The target, a nucleotidyltransferase domain-containing protein from Saccharibacillus: MPTLSQTEKQLDILREIGDLFEEIGEPFWLRGGWAIDFRIGRVLREHDDLDLVARLSAEQTIVGRLEAAGFESLFINEKQTDYRKNGVDVQILYLTHNEGGPLTPHGIPEWVWMPDCLDPRAHELNGVRARVLTPQQLLAEKLDYERIGRPKREKDTVSKKLLRQLINQER

The starting design, a minibinder of 79 residues: NKAEEKMRRLRRELRRIFRQFRFMRFYLKLIIQYYGNRLRNGENREEFIRRLREFREEYEELVKRFIEVLEEMREVAAQ

Folding the sequences together gives this model.
């Protein structure tokens, strides 16, 4: 039997995650590199991990269901939870409105996200469906990292160009 | 073997720690930018100091974890 590529493994794990979230009735969204590929509808490059966003209110249910499904829970702090299954790394950030305030990742009240960043539309890539953050939010995250002096990477230059194109198309 | 598998797990942990250090740098700059603008407008310095202390505690814990991983890698390599 031929072995699965890392991309195929990541898409298989993402499909499993999608099924689990549907079972519990909670949404999630892709962020990072996979989010761009899903918005485009094809794999543009290899990715290191699955980078997800979910609502803080669902955190305990998500953690329990992923563990029951054989995901290994790695060190978890209040800002993120990390998992590994079948050689695939998964990261989840949890969003909250602190007492009706702006939308922020839990534990990072200084990082204000766009209030409409949780796009309800699912996108499909290679038979896998997932919601993704808005292109405006994805671009804002890359610009935030650059503003703080993160070294520019060639993949980020390509990603920003694609995101700007997607934003213009939605106008 | 067991030593090789343990070293692979430790290397994965080390990569996560490096990612966490990069995030902590981003986080510190967010705190400074957020409160720096508000301090000029006369807003609460006490909250800024509180957030810096929380950052320091998290950073110190990350450094402690980093040292622990490096020490464990050294022990495994000596076997």
């Amino acid at each position: 039997m031929p072995t699965l590529s890392q991309t195929e493994k990541q898409l298989d794990i993402l499909r499993e995650i999608g099924d689990l979230f549907e079972e519990i009735g909670e949404p999630f969204w892709l962020r990072g590199g996979w989010a761009i590929d899903f918005r485009i509808g094809r794999v543009l490059r290899e990715h290191d991990d699955l980078d997800l966003v979910a609502r803080l209110s669902a955190e305990q249910t998500i953690v329990g269901r992923l563990e029951a499904a054989g995901f290994e829970s790695l060190f978890i702090n209040e800002k993120q939870t990390d998992y590994r299954k079948n050689g695939v790394d998964v990261q989840i950030l949890y969003l909250t409105h602190n007492e009706g305030g702006p939308l922020t990742p839990h534990g990072i009240p200084e990082w204000v996200w766009m209030p409409d960043c949780l796009d309800p539309r699912a996108h499909e890539l290679n038979g896998v469906r997932a919601r993704v953050l808005t292109p405006q939010q994805l671009l804002a995250e890359k610009l935030d990292y650059e503003r703080i002096g993160r070294p520019k990477r060639e993949k980020d230059t390509v990603s920003k160009k694609l995101l700007r194109q997607l934003i213009n198309q939605e106008r | 073997n067991k030593a090789e598998e343990k070293m692979r797990r430790l290397r994965r942990e080390l990569r996560r720690i490096f990612r966490q250090f990069r995030f902590m740098r981003f986080y510190l700059k967010l705190i400074i930018q957020y409160y720096g603008n508000r301090l000029r407008n006369g807003e609460n310095r006490e909250e800024f100091i509180r957030r810096l202390r929380e950052f320091r505690e998290e950073y110190e814990e990350l450094v402690k974890r980093f040292i622990e991983v490096l020490e464990e890698m050294r022990e495994v390599a000596a076997q």

The site on the target ran from a set of strands, where Asp82, Arg84 and Asp89 lay among hydrophobic side chains, across a loop spanning Gly107 to Trp111, to a helix bearing Tyr145 and Ile148. The binder laid its first helix along this surface, with arginines facing the strands and mostly aromatic and aliphatic residues facing the loop and helix. Its second helix reached the target's Lys79 and Glu110.

All structures and outcomes here were predicted by computation, and none was tested by experiment. Each trial altered the best design so far, called the incumbent, and changes were carried forward only if they improved on it.

Trial 1 changed Arg19 to Tyr in the binder's first helix, and predicted binding came out weaker than for the incumbent. The arginine had formed a salt bridge with the target's Asp82, whereas the tyrosine only grazed the target's Gln91. A neutral, bulky ring was probably a poor match for this acidic part of the site.

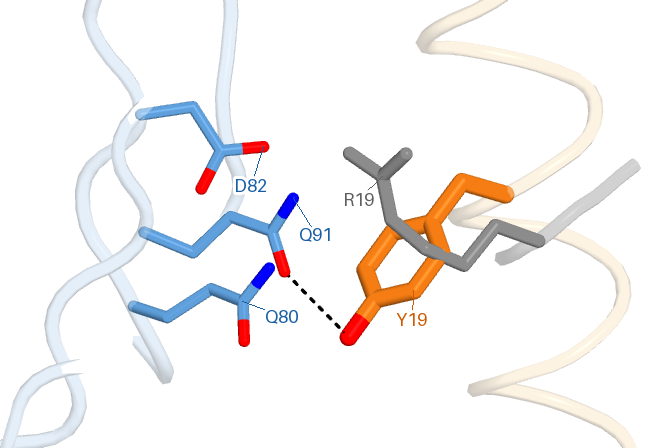
Arg19 to Tyr, with the old side chain in gray, the new one in orange, and the target's Gln80, Asp82 and Gln91 in blue. These views use one predicted model apiece and draw its polar contacts as dashes; the text follows the consensus of the predictions, so the two can differ.

Trial 2 changed Arg19 to Lys. Judged against the incumbent, the variant's modelled hold on the target was neither firmer nor looser. Lysine also gave up the bridge to the target's Asp82, merely brushing its Asp49, and binder Tyr27 lost a hydrogen bond to the backbone of target Gly107. Taken with the tyrosine result, this suggested that positive charge at position 19 mattered more than one particular salt bridge.

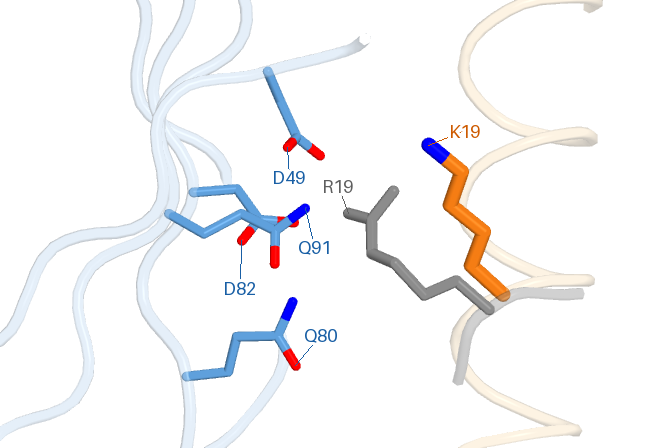
Arg19 to Lys, shown with the target's Asp49, Gln80, Asp82 and Gln91.

In trial 3, three changes to the first helix, Arg12 to Ile, Leu30 to Tyr and Gln33 to Tyr, produced a large loss in predicted binding. In the incumbent, Arg12 lay against the target's Arg84, Leu30 rested on its Trp111, and Gln33 hydrogen-bonded to its Arg147. The variant could not be placed reliably on the target. Two added rings may have crowded the interface, but no single change could be blamed.

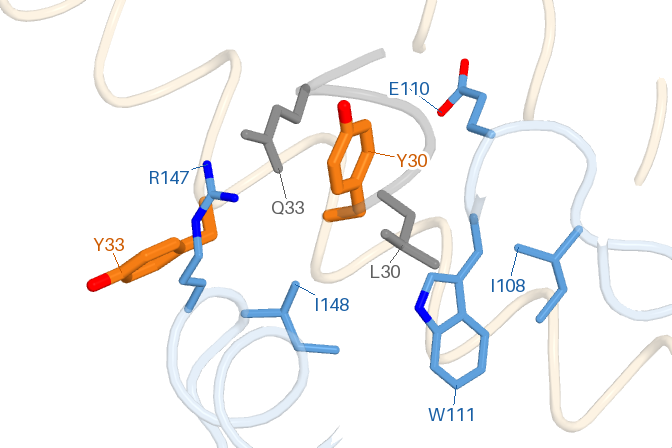
Leu30 to Tyr and Gln33 to Tyr, with the target's Glu110, Trp111, Arg147 and Ile148.

Trial 4 changed Tyr34 to Arg in the first helix and Arg51 to Met in the second, and computed binding came out far weaker. Both original residues had met the target's Glu110, Tyr34 by packing and Arg51 through a salt bridge, and Arg51 also leaned on target Pro109. Methionine cannot form a salt bridge, and the new arginine apparently did not compensate, although there was no dependable structure to inspect.

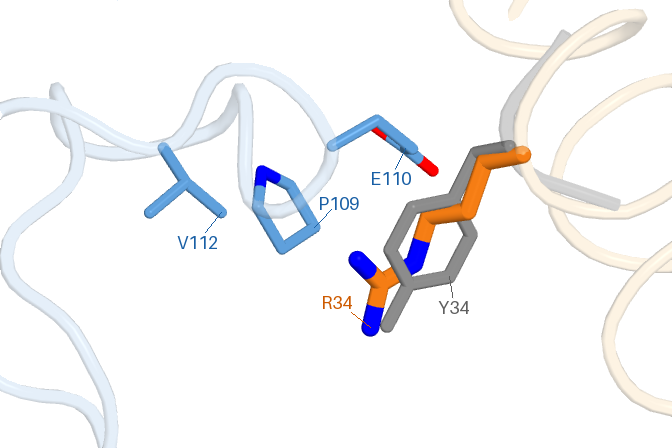
Tyr34 to Arg, overlaid on the incumbent's pose beside the target's Pro109, Glu110 and Val112.

Trial 5 combined Arg19 to Met with Lys29 to Leu, and the variant's predicted hold was looser than the incumbent's. Arg19 had paired with the target's Asp82, while Lys29 had lain against target Ile148 and donated a hydrogen bond to its backbone. The replacements were hydrophobic and could supply neither polar interaction. Either loss might have mattered, and the new contacts were too uncertain to read.

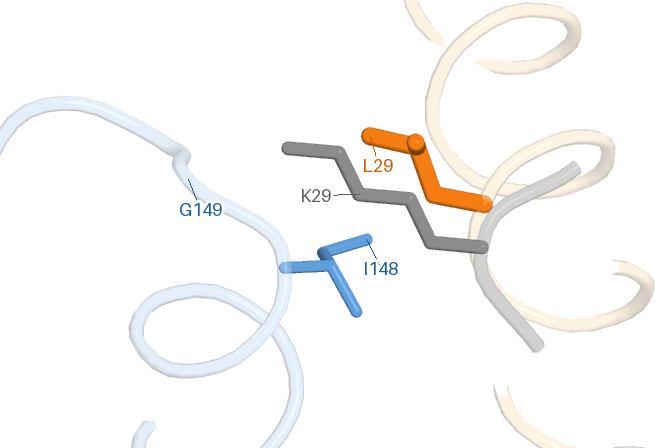
Lys29 to Leu, next to the target's Ile148 and Gly149.

Trial 6 introduced Gln20 to His in the first helix, with Leu62 to Thr and Arg65 to Tyr in the second, and produced a gain in predicted binding. Gln20 had scarcely reached the target's Gln80, but histidine settled against its Ile76 and Asn77 and hydrogen-bonded to the latter. Binder positions 62 and 65 made no consistent contact before or after. Elsewhere, binder Tyr27 lost its backbone hydrogen bond, and binder Glu58 was no longer close to the like charge of target Glu78. Histidine's ability both to pack and to hydrogen-bond offered a plausible explanation, though it was not tested alone. All three changes were carried forward.

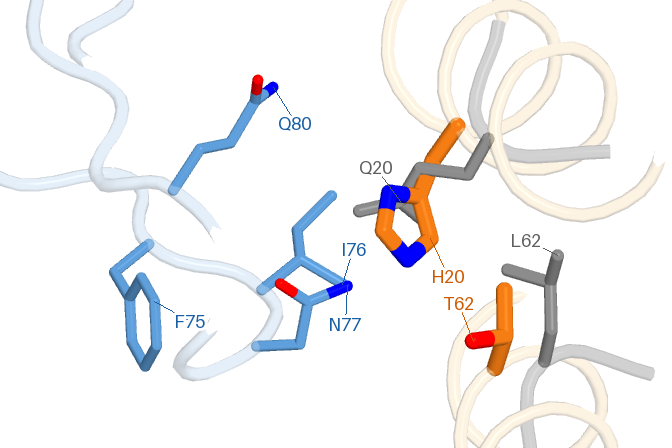
Gln20 to His and Leu62 to Thr, with the target's Phe75, Ile76, Asn77 and Gln80.

With Leu30 to Tyr and Arg51 to Val, in trial 7, modelled binding came out far weaker than for the new incumbent. Leu30 had sat on the target's Trp111, and Arg51 had engaged the same loop through the Gly107 backbone, Pro109 and Glu110. Valine has neither the reach nor the charge for that role, and no trustworthy complex emerged. Both positions had figured in earlier large losses, but always alongside other changes.

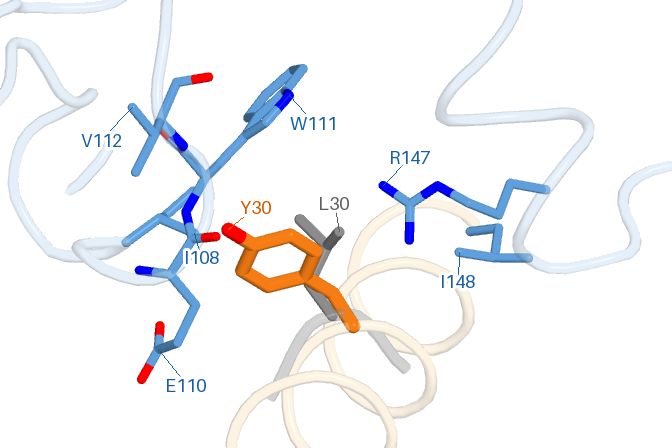
Leu30 to Tyr, overlaid on the incumbent's pose among the target's Ile108, Glu110, Trp111 and Ile148.

Trial 8 changed Phe26 to Met in the first helix, and the variant's computed hold was looser. The phenyl ring had touched the target's Trp111, Asp144, Tyr145 and Ile148, spanning loop and helix. Methionine kept only Tyr145 and Ile148. Hydrophobicity alone therefore seemed insufficient here, where a broad, flat ring covered surface that a slender chain missed.

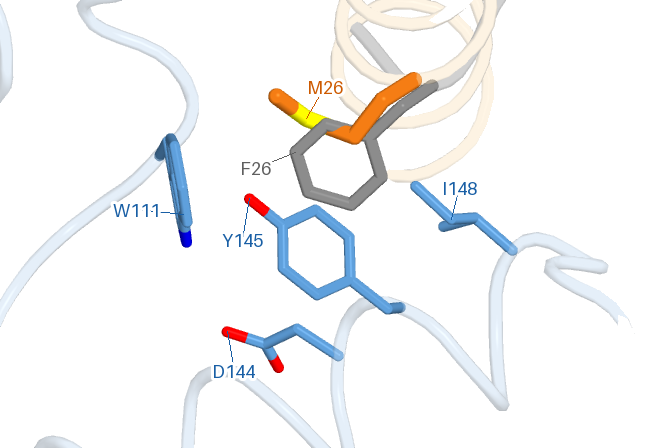
Phe26 to Met, among the target's Trp111, Asp144, Tyr145 and Ile148.

Introduced into the incumbent in trial 9, Arg12 to Gln produced a gain in predicted binding. The arginine had held a positive charge close to the target's Arg84. Glutamine kept the packing there, presumably without the repulsion, and hydrogen-bonded to the target's Asp89 and Gly87 backbone. Nearby, binder Glu13 gained a salt bridge to target Arg84, and binder Arg9 gained one to target Glu72, although it also approached Arg84. The binder's Tyr27 and Glu58 lost their contacts with target Lys79. Gln12 was kept.

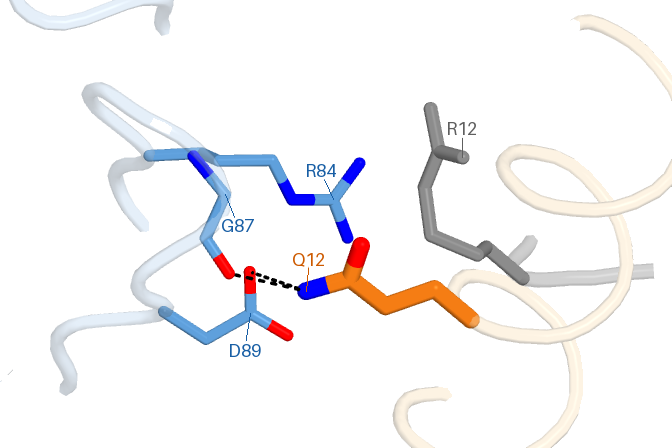
Arg12 to Gln, facing the target's Arg84, Gly87 and Asp89.

Trial 10 changed Arg9 to Tyr, Arg16 to Val and Leu30 to Ile, and predicted binding came out far weaker. Arg9 had paired with the target's Glu72. Arg16 had stretched over the target's Leu74, bonding to its Phe75 backbone and bridging to its Asp82, and Leu30 had nestled among its Glu110, Trp111 and Ile148. The variant had no reliable placement. Lost salt bridges were one possible cause, and another was the addition of two beta-branched residues, which tend to suit helices less well.

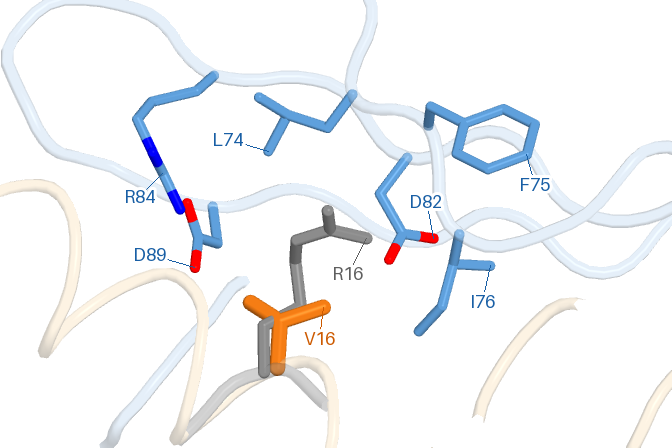
Arg16 to Val, overlaid on the incumbent's pose near the target's Leu74, Phe75, Asp82 and Arg84.

Trial 11 paired Arg15 to Lys with Glu61 to Gln, and the variant's expected hold was neither firmer nor looser. Binder position 15 made no lasting contact either way. In the second helix, Gln61 kept the glutamate's contacts with the target's Asn77 and Glu78, and replaced the like-charge approach to Glu78 with a hydrogen bond. Binder Glu58 regained its bridge to target Lys79. These apparent benefits may have been offset as binder Tyr65 left target Phe75 and binder Arg22 neared target Arg150.

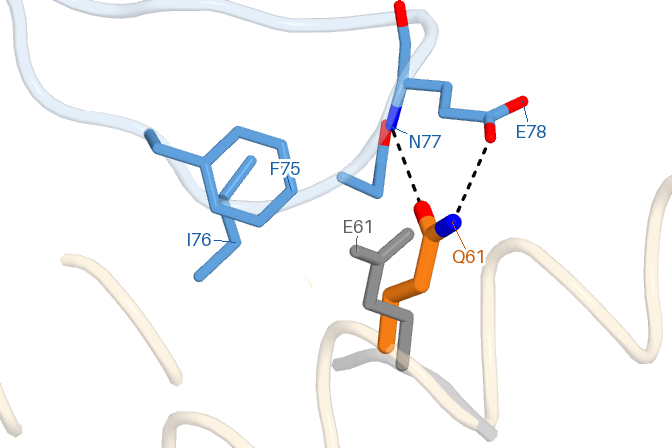
Glu61 to Gln, beside the target's Phe75, Ile76, Asn77 and Glu78.

In trial 12, Lys29 to Ala produced a loss in modelled binding. Alanine still touched the target's Ile148, as lysine had, while binder Glu58 gained packing against target Lys79 and binder Tyr65 lost it against target Phe75. The contacts did not clearly explain the result, though a methyl group offers much less surface than lysine's long chain.

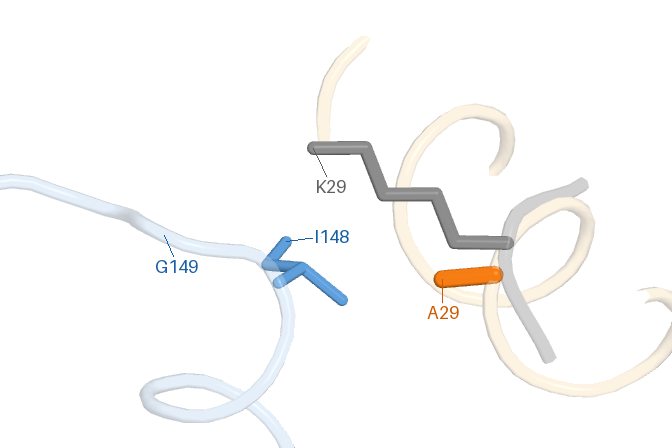
Lys29 to Ala, with the target's Ile148 and Gly149.

With Ile31 to His, in trial 13, predicted binding came out weaker. This first-helix residue still packed against the target's Glu110 and even added a hydrogen bond to it, and some new packing appeared elsewhere. However, binder Arg9 lost its bridge to target Glu72, and binder Arg16 lost its bond to the backbone of target Phe75. A local gain may thus have cost a good fit farther along the helix.

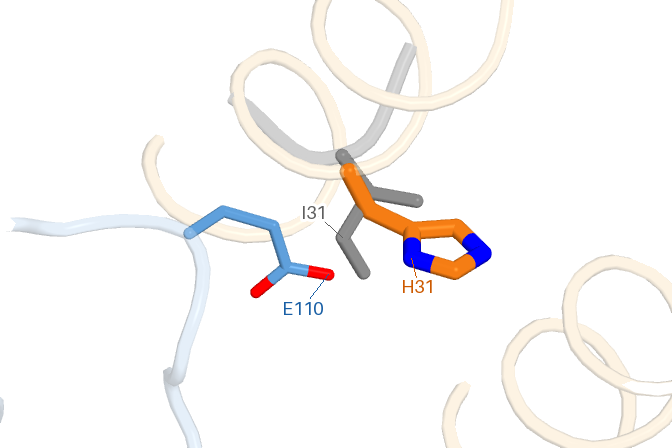
Ile31 to His, beside the target's Glu110.

Trial 14 changed Glu57 to Arg and Glu61 to Gln, both in the second helix. Judged against the incumbent, the variant's predicted hold was firmer. Glu57 had made no stable contact, but arginine lay along the target's Glu78 and formed a salt bridge with it. Gln61 kept its packing and backbone hydrogen bond while removing a negative charge near that same glutamate. Binder Glu58 came close to target Glu78 but recovered its bridge to target Lys79. Because Gln61 had brought no net gain in trial 11, Arg57 was the likelier contributor, although the two may have worked together. Both were carried forward.

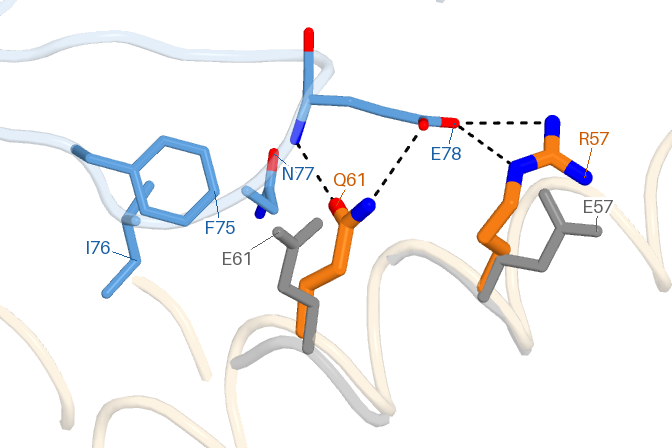
Glu57 to Arg and Glu61 to Gln, with the target's Phe75, Ile76, Asn77 and Glu78.

Introduced into this incumbent in trial 15, Arg19 to Lys produced no net change in computed binding. By now Arg19 bridged to the target's Asp49 and Asp89. Lysine bridged to its Asp49 and Asp51 and hydrogen-bonded to its Gln91. With several carboxylates in reach, either positive side chain seemed able to find partners.

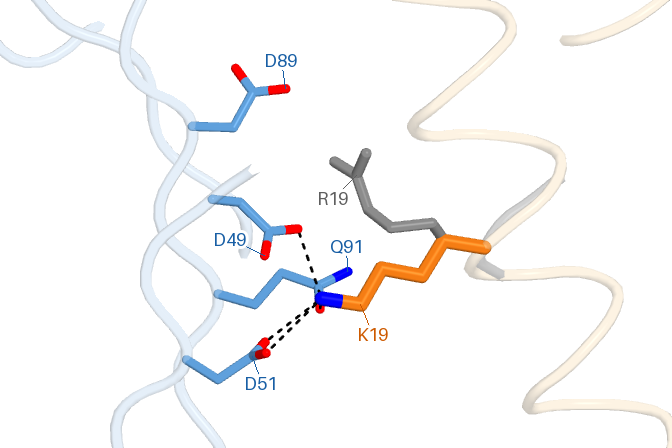
Arg19 to Lys, among the target's Asp49, Asp51, Asp89 and Gln91.

Trial 16 changed Glu13 to Asp and Glu58 to Asp, and predicted binding came out about equal to the incumbent's. The shorter side chains kept their salt bridges to the target's Arg84 and Lys79, respectively. Position 58 lost packing against target Asn77 and Glu78 but also escaped the latter's charge, and a few contacts shifted elsewhere. Charge appeared to count for more than length at these positions.

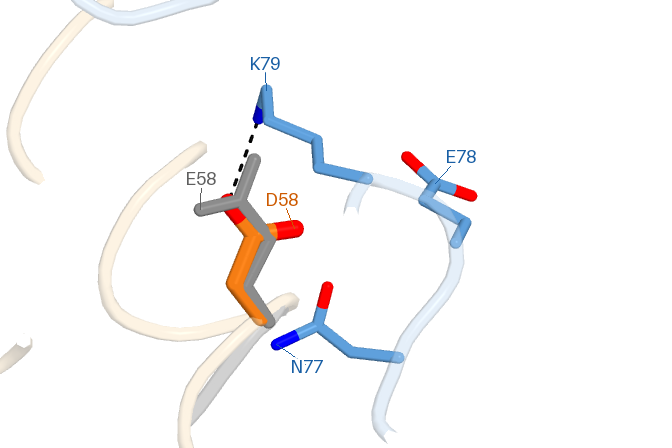
Glu58 to Asp, next to the target's Asn77, Glu78 and Lys79.

Trial 17 changed Lys64 to Glu in the second helix, and the modelled hold was neither firmer nor looser. Neither side chain made sustained contact with the target, which probably explained why even a charge reversal was tolerated.

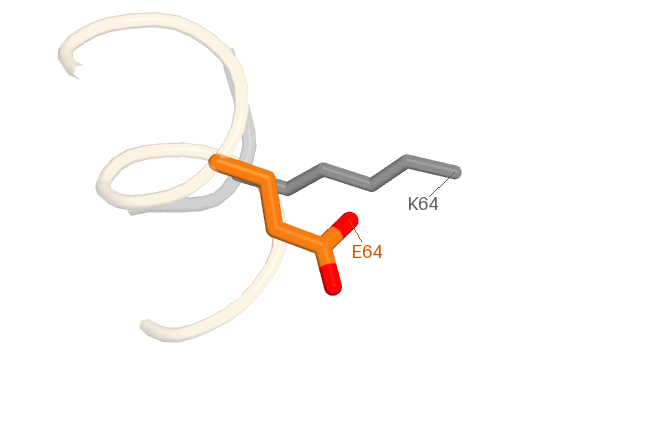
Lys64 to Glu, with no target residue near enough to be drawn.

In trial 18, Arg40 to Asp produced no net change in predicted binding. This first-helix position also lay outside the interface before and after, so its charge presumably had little to act on.

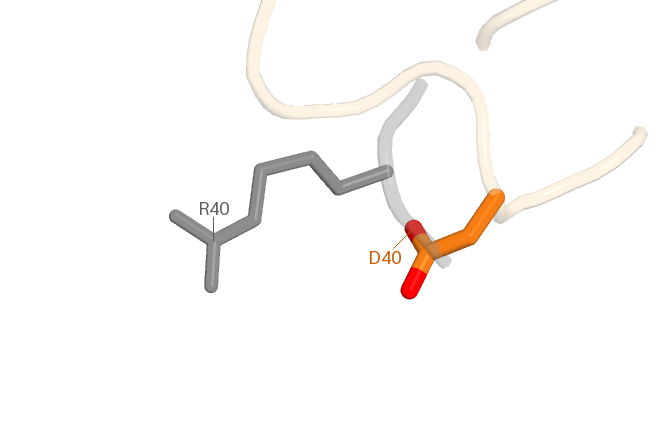
Arg40 to Asp, with no target residue close enough to appear.

The best design overall came from trial 14 and was predicted to bind far better than the start. It carried Arg12 to Gln, Gln20 to His, Glu57 to Arg, Glu61 to Gln, Leu62 to Thr and Arg65 to Tyr. In its confidently modelled interface, His20, Thr62 and Tyr65 gathered around the target's Ile76, with His20 now hydrogen-bonded to target Asp82 and Thr62 to target Asn77.

Its sequence: NKAEEKMRRLRQELRRIFRHFRFMRFYLKLIIQYYGNRLRNGENREEFIRRLREFRREYEQTVKYFIEVLEEMREVAAQ

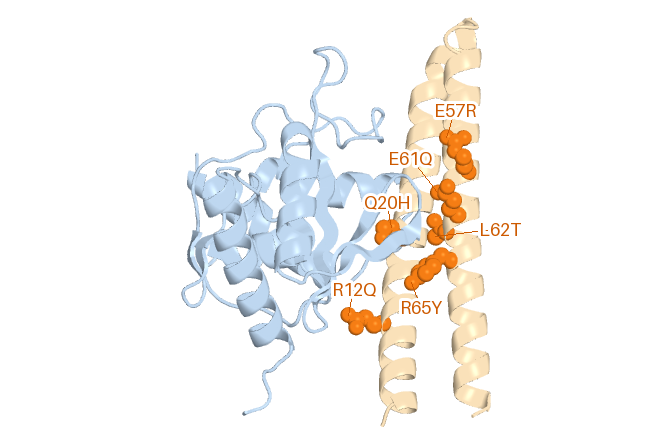
The whole final complex, with the target in pale blue, the binder in pale orange, and side chains that differ from the start as orange spheres.

Over the target's strands, the predictions favored a binder that matched charge locally. That meant a positive side chain at binder position 19 for the target's aspartates, but a neutral, polar one at 12 and an acid at 13 opposite its Arg84, with binder Arg9 and Arg16 supplying further salt bridges. Around the target's Ile76 and Asn77 they favored residues able both to pack and to hydrogen-bond, as in the set of His20, Thr62 and Tyr65. Opposite its Glu78 they preferred Arg57 and Gln61 to two glutamates, while either acid at 58 served its Lys79.

Over the target's loop and helix, the predictions favored an aromatic ring at binder position 26, a long lysine at 29 and an aliphatic isoleucine at 31. The changes to avoid were trimming 26 or 29, placing histidine at 31, and removing the charge at 19. Binder Leu30 and Arg51, against the target's Trp111 and Glu110, also seemed best preserved, since every variant that replaced either suffered a large predicted loss, although neither was changed alone.